# Changing a minibinder against a Knr4/Smi1-like protein

The target is a Knr4/Smi1-like domain-containing protein from Exiguobacterium.

Target sequence: MTTDELKVLLPTEELEIKLEDIEGLPRFAFINENVRFEEVQDEYQDDEEPWPDELYVIGYEDFLGDPVCVNIETNHVVIVSHETFEVEETLSTSVKDWLR

Starting binder: SPYIPNEDLSPAEKAAQKVAMYERHIRRMFDKYREYLTPANIAEMERRMAEPSPSPEAANQKLKELSAIVIGRLRELKAAQ

The two are predicted to dock like this:
Amino acid sequence: MTTDELKVLLPTEELEIKLEDIEGLPRFAFINENVRFEEVQDEYQDDEEPWPDELYVIGYEDFLGDPVCVNIETNHVVIVSHETFEVEETLSTSVKDWLR
Amino acid sequence: SPYIPNEDLSPAEKAAQKVAMYERHIRRMFDKYREYLTPANIAEMERRMAEPSPSPEAANQKLKELSAIVIGRLRELKAAQ
């Protein structure tokens, strides 16, 4: 999908989506349409480890704040480690279905 | 203030930006879960949030430690139900 298509799907107000429990606790993702993709990605990357081009931040995980991203090449919704930028969890294979 | 692309920031400005990102998330987590926290939890988290983080690594460690306080408290409440 394009970034323009993704922006149309994002909620106009902050959205809280329940994830699968972690160690018996409810866990949530916060989705925020006010996230500017370039600004948030710049905040995560450093000189040694650039942010992956296909991953667009749409929000954060509740406890550690790991970014929730859309892979615009696959339309997958993933959680990425804020330390390694590796995909730790796939939340959905369709961002449209995940956002309803 | 206007957005400044990361390639235009000094190393110190980049580090400060990354610290601010971690501290923003800590504040968000604290505000969300404050009503579930004990007075001792609140005092400790407020003390830690008020301390400057000297580096992104220190801010990341603070995030992990304060996250553990919130998680530990939520587990206590769940076990008491």

All structures and binding outcomes here are computed predictions, not laboratory measurements.

1. What does K32H/L74A, in helices 1 and 3, do to the starting binder? Result: a large predicted gain. H32 trades lysine's salt bridges with target E16 and D62 for a hydrogen bond to D62. A74 leaves target F63 and lies against E23 and L25, while binder Y33 and Y36 gain contact with L25. The smaller side chains may let this region settle closer, though neither change can be credited alone. This variant becomes the parent, the design on which changes are made until another beats it.

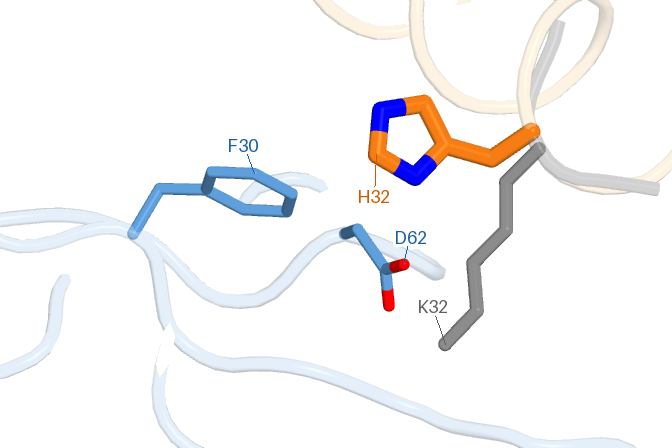
K32H beside target F30 and D62, with the old binder overlaid on the new pose (old side chain gray, new orange, target blue). Only one of the repeated predictions is pictured each time, with dashes for its possible hydrogen bonds; the description keeps to bonds found in a majority of the models.

2. How does Y3H/N6Y, in the binder's N-terminal loop, fare? Result: it is predicted to be neutral, and the parent stays. H3 keeps tyrosine's hydrogen bond to target D42. Y6 still touches D42 and extends to target Q45 and D47, but the pair brings no net advantage.

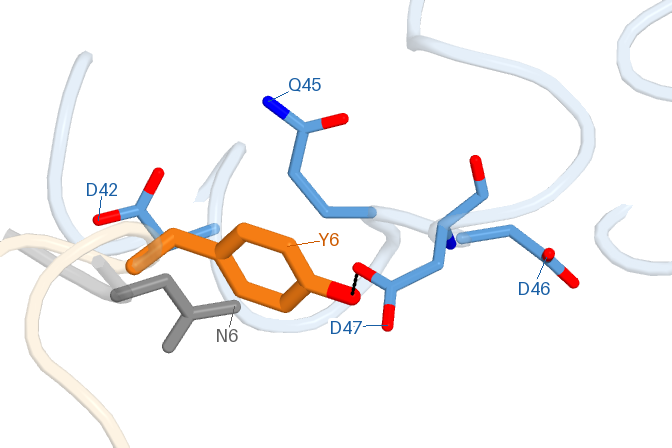
N6Y with target D42, Q45, D46 and D47.

3. What happens with Y33V in helix 1? Result: the variant comes out far behind in the prediction. Tyrosine rests against target L25, D62 and F63 and hydrogen-bonds to D62 and the P26 backbone. Valine only grazes L25, probably because it lacks the ring's reach, and it has no hydroxyl to make those bonds.

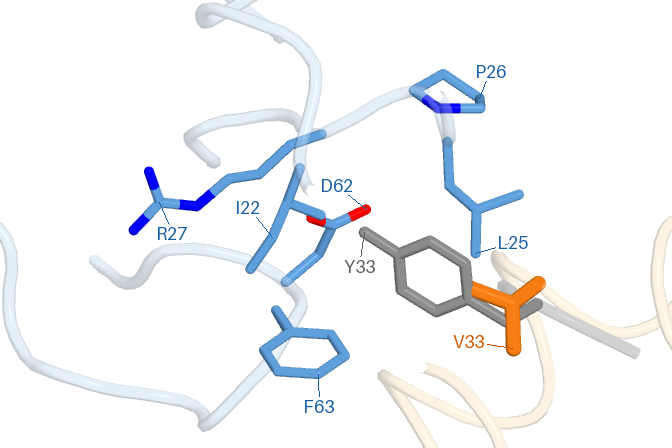
Y33V among target L25, P26, D62 and F63.

4. What does L63F do in helix 3? Result: predicted affinity is much lower. The parent's leucine sits against target L64, whereas the phenylalanine cannot be placed reliably. The ring may be too bulky, but there are no dependable contacts to confirm this.

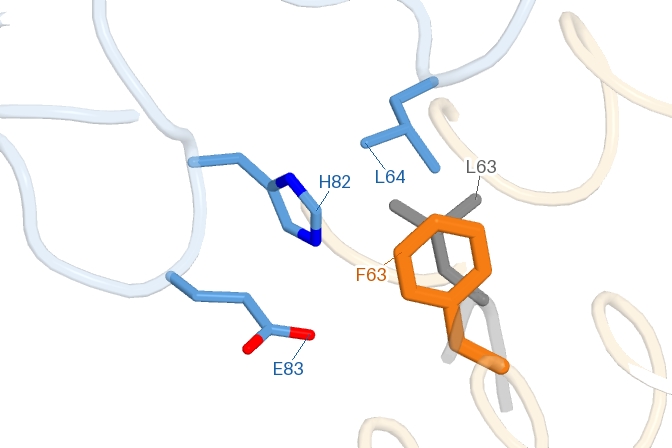
Binder L63F near target L64, H82 and E83.

5. How does Y36L, in helix 1, compare with the parent? Result: it is predicted to weaken binding. Tyrosine covers target L25 and P26, while leucine just brushes L25. Binder V70 and I71 pick up contact with L25, but that apparently does not make up for the ring's broad surface.

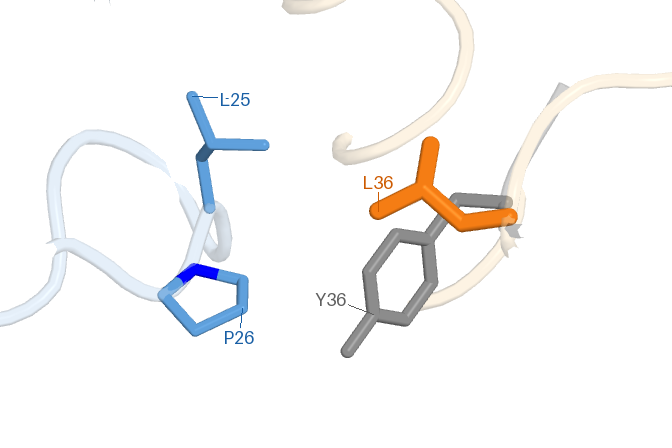
Y36L beside target L25 and P26.

6. What follows from S67A in helix 3? Result: predicted affinity is about the same, so serine stays. Both side chains lie against target F63, which suggests that a small residue suffices and the hydroxyl adds little.

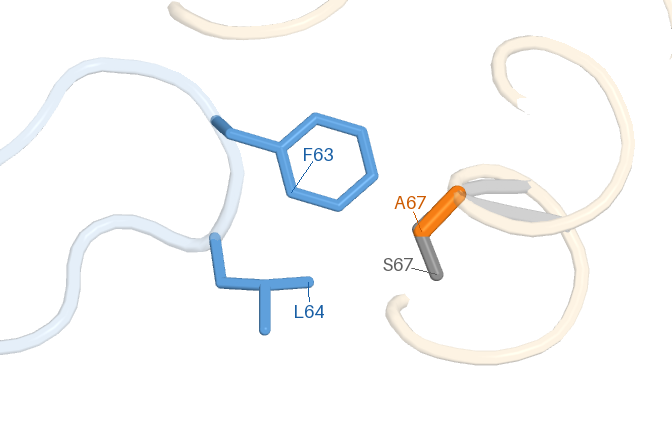
S67A with target F63 and L64.

7. And I71A, one turn further along? Result: a predicted loss. Isoleucine meets target I22, E23 and F63, whereas alanine hardly reaches the last two. Binder K78 also loses its salt bridge to E23. The larger nonpolar side chain probably helps seat this end of the helix.

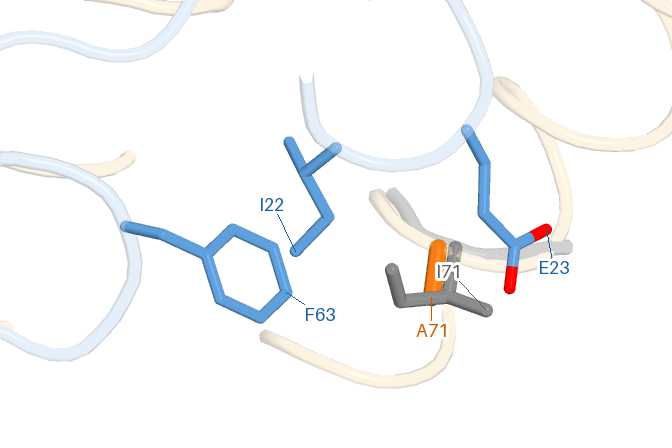
I71A near target I22, E23 and F63.

8. What does N6H do in the N-terminal loop? Result: it comes out level in the prediction and is not kept. Histidine loses a hydrogen bond to the backbone of target D42, but the binder's own backbone still bonds to that residue. That bond also survives with tyrosine, which may explain the position's tolerance.

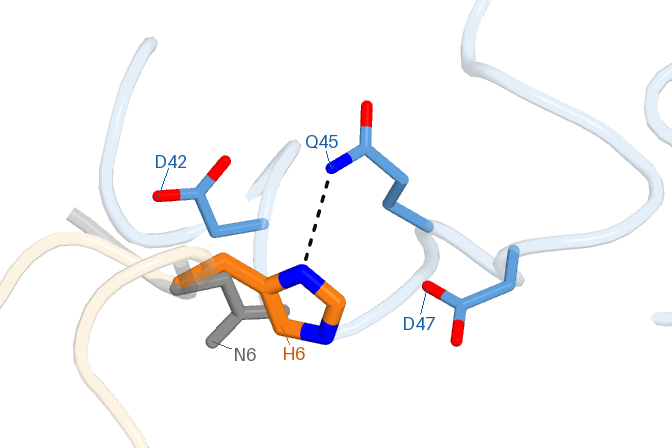
N6H beside target D42, Q45 and D47.

9. How does M21E/Y36H, both in helix 1, turn out? Result: it is predicted to be strongly deleterious. Methionine lies against target E43 and Y44. Glutamate hydrogen-bonds to Y44 but brings a negative charge next to E43. H36 keeps target L25 and loses P26. Repulsion and reduced packing may both contribute, and this variant cannot separate them.

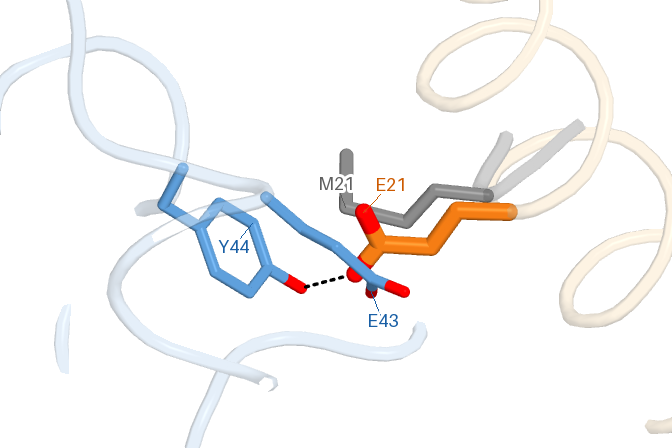
M21E with target E43 and Y44.

10. What is the effect of V70Q in helix 3? Result: predicted affinity is lower. Valine rests on target F63, while glutamine only skims F63 and L25. Binder S67, I71 and R75 lose contacts too. A longer, polar side chain seems poorly suited to this hydrophobic patch.

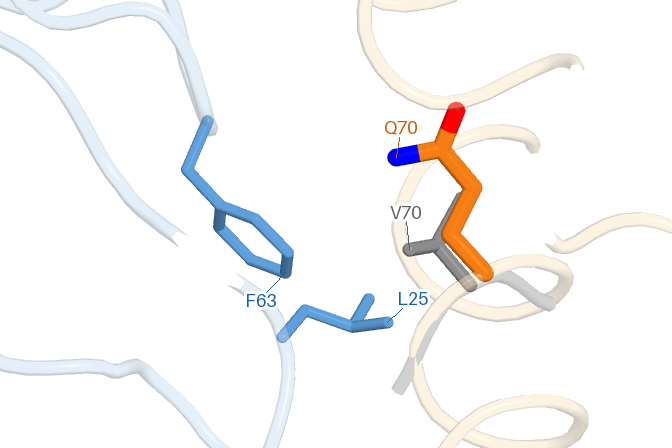
V70Q near target L25 and F63.

11. What about L77F, near the end of helix 3? Result: it comes out behind in the prediction. Leucine makes marginal contact with target L25, and phenylalanine finds no lasting partner. Binder R75 and K78 stop packing against target E23, so the cost may be indirect.

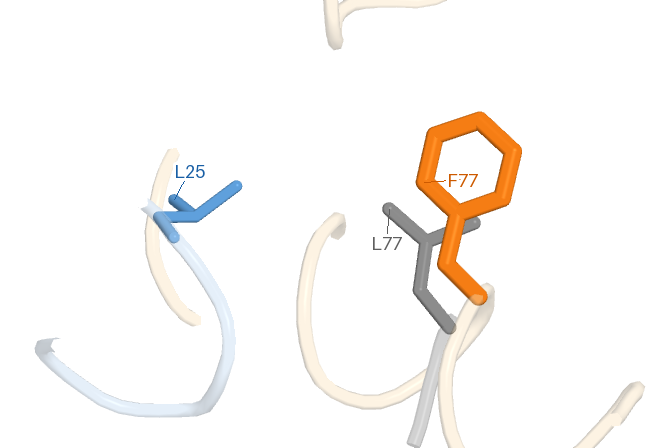
L77F beside target L25.

12. How does L63Y fare in helix 3? Result: a large predicted loss. Tyrosine keeps leucine's contact with target L64 and adds hydrogen bonds to the backbone of L64 and G65, but binder M29 and S67 come away from target F63. Together with L63F, this suggests that an aromatic ring is too large here and disturbs nearby packing.

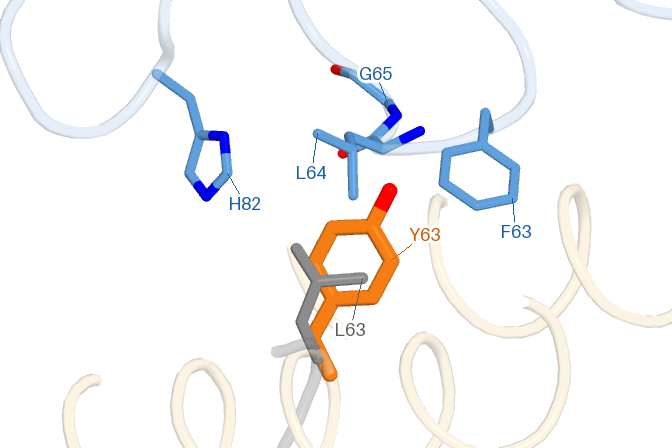
Binder L63Y among target F63, L64, G65 and H82.

13. What does K78R do at the end of helix 3? Result: it is predicted to be neutral, and lysine stays. Either residue lies against target E23 and forms a salt bridge with it, so the two positive side chains appear interchangeable.

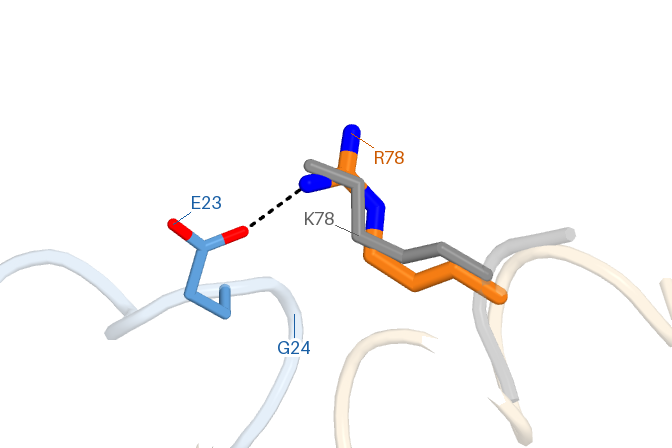
K78R with target E23 and G24.

14. What happens with R28V in helix 1? Result: it is predicted to strengthen binding, and the variant becomes the parent. Arginine touches target Y60, whereas valine touches D62. The arginine forms no salt bridge, so a compact side chain may fit at less cost, though the contacts alone do not explain the gain.

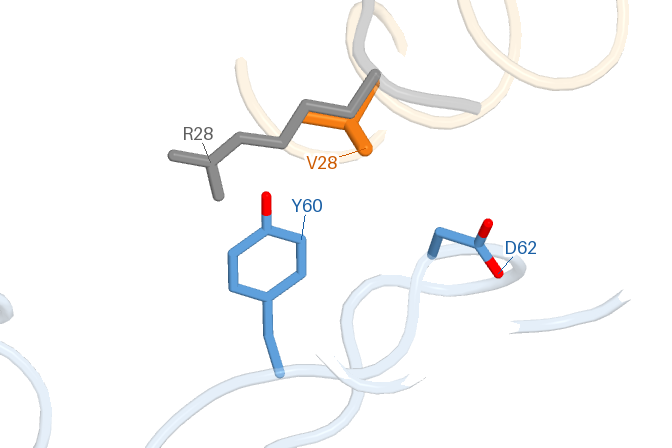
R28V near target Y60 and D62.

15. How does Q17R, earlier in helix 1, compare with this parent? Result: it comes out ahead in the prediction and is carried forward. Arginine keeps glutamine's contact with target E43 and adds a salt bridge to D42. A long, positive side chain plausibly complements this acidic helix.

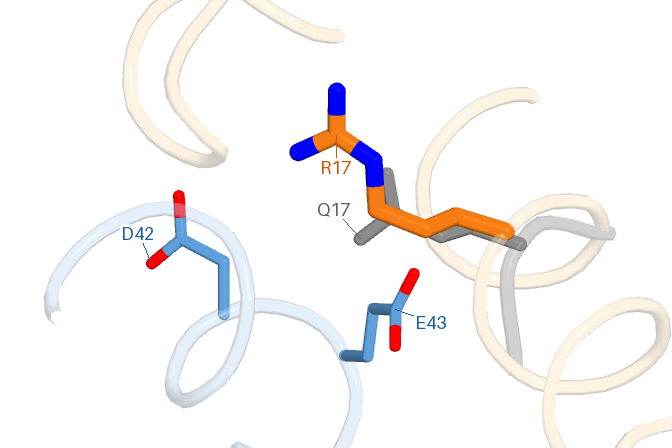
Q17R beside target D42 and E43.

16. What does Y3R do in the N-terminal loop? Result: it is predicted to be deleterious. Tyrosine lies against target E39 and D42 and hydrogen-bonds to D42. Arginine forms salt bridges with both but no longer packs against D42, and binder K18 loses its hydrogen bond to the target's Y44 backbone. The ring's fit may matter more here than charge.

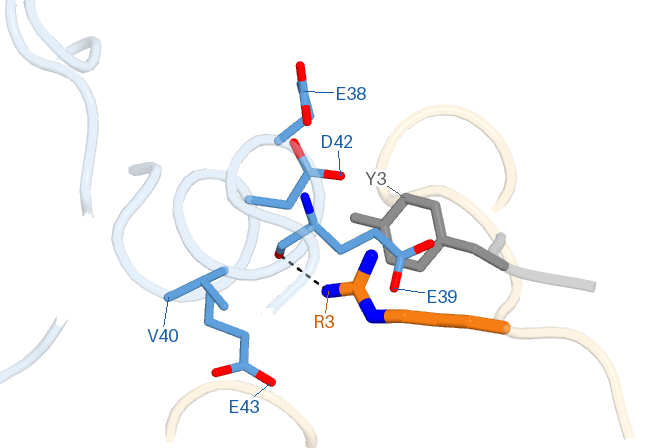
Y3R with target E38, E39, D42 and E43.

17. And Y3Q/L77K, in the loop and helix 3? Result: predicted affinity is lower. Q3 hydrogen-bonds to target E39 but gives up D42, and K77 loses leucine's light touch on target L25. The salt bridge from binder R17 to D42 also disappears. A looser hold on D42 may be the cause, although either change could contribute.

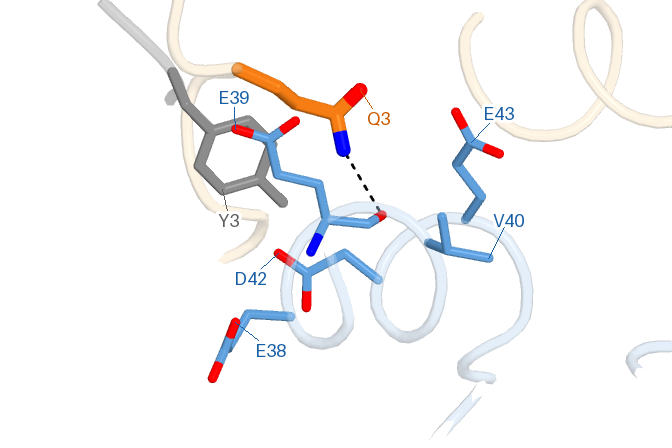
Y3Q near target E38, E39, D42 and E43.

The best design overall carries Q17R/R28V/K32H/L74A and comes out far ahead of the starting binder in the prediction.

Final binder: SPYIPNEDLSPAEKAARKVAMYERHIRVMFDHYREYLTPANIAEMERRMAEPSPSPEAANQKLKELSAIVIGRARELKAAQ

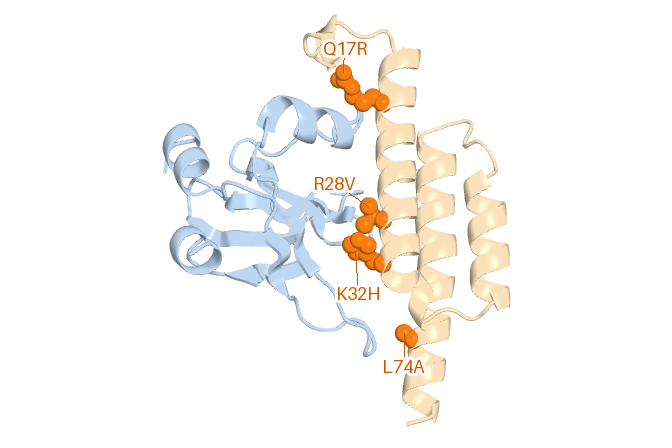
The final complex, with the target pale blue, the binder pale orange and the side chains of Q17R/R28V/K32H/L74A as orange spheres.

What does this target want from a binder? The predictions favor close packing around target L25, P26, F63 and L64. On the binder, that means tyrosines at 33 and 36, leucine at 63, a small residue at 67 and branched nonpolar residues at 70 and 71. They also favor valine at 28, beside target D62, and histidine at 32 with alanine at 74, tested only as a pair.

Around this patch, the modelled interface pairs acidic target residues with positive binder residues, including arginine at 17 for D42 and lysine or arginine at 78 for E23. Binder position 3 does better with tyrosine than arginine, while position 6 is tolerant. The predictions argue against aromatic rings at binder positions 63 and 77, shortening 33, 36 or 71, glutamine at 70 and, less certainly, a negative charge at 21. They favor keeping the existing packing over trading it for extra hydrogen bonds or salt bridges.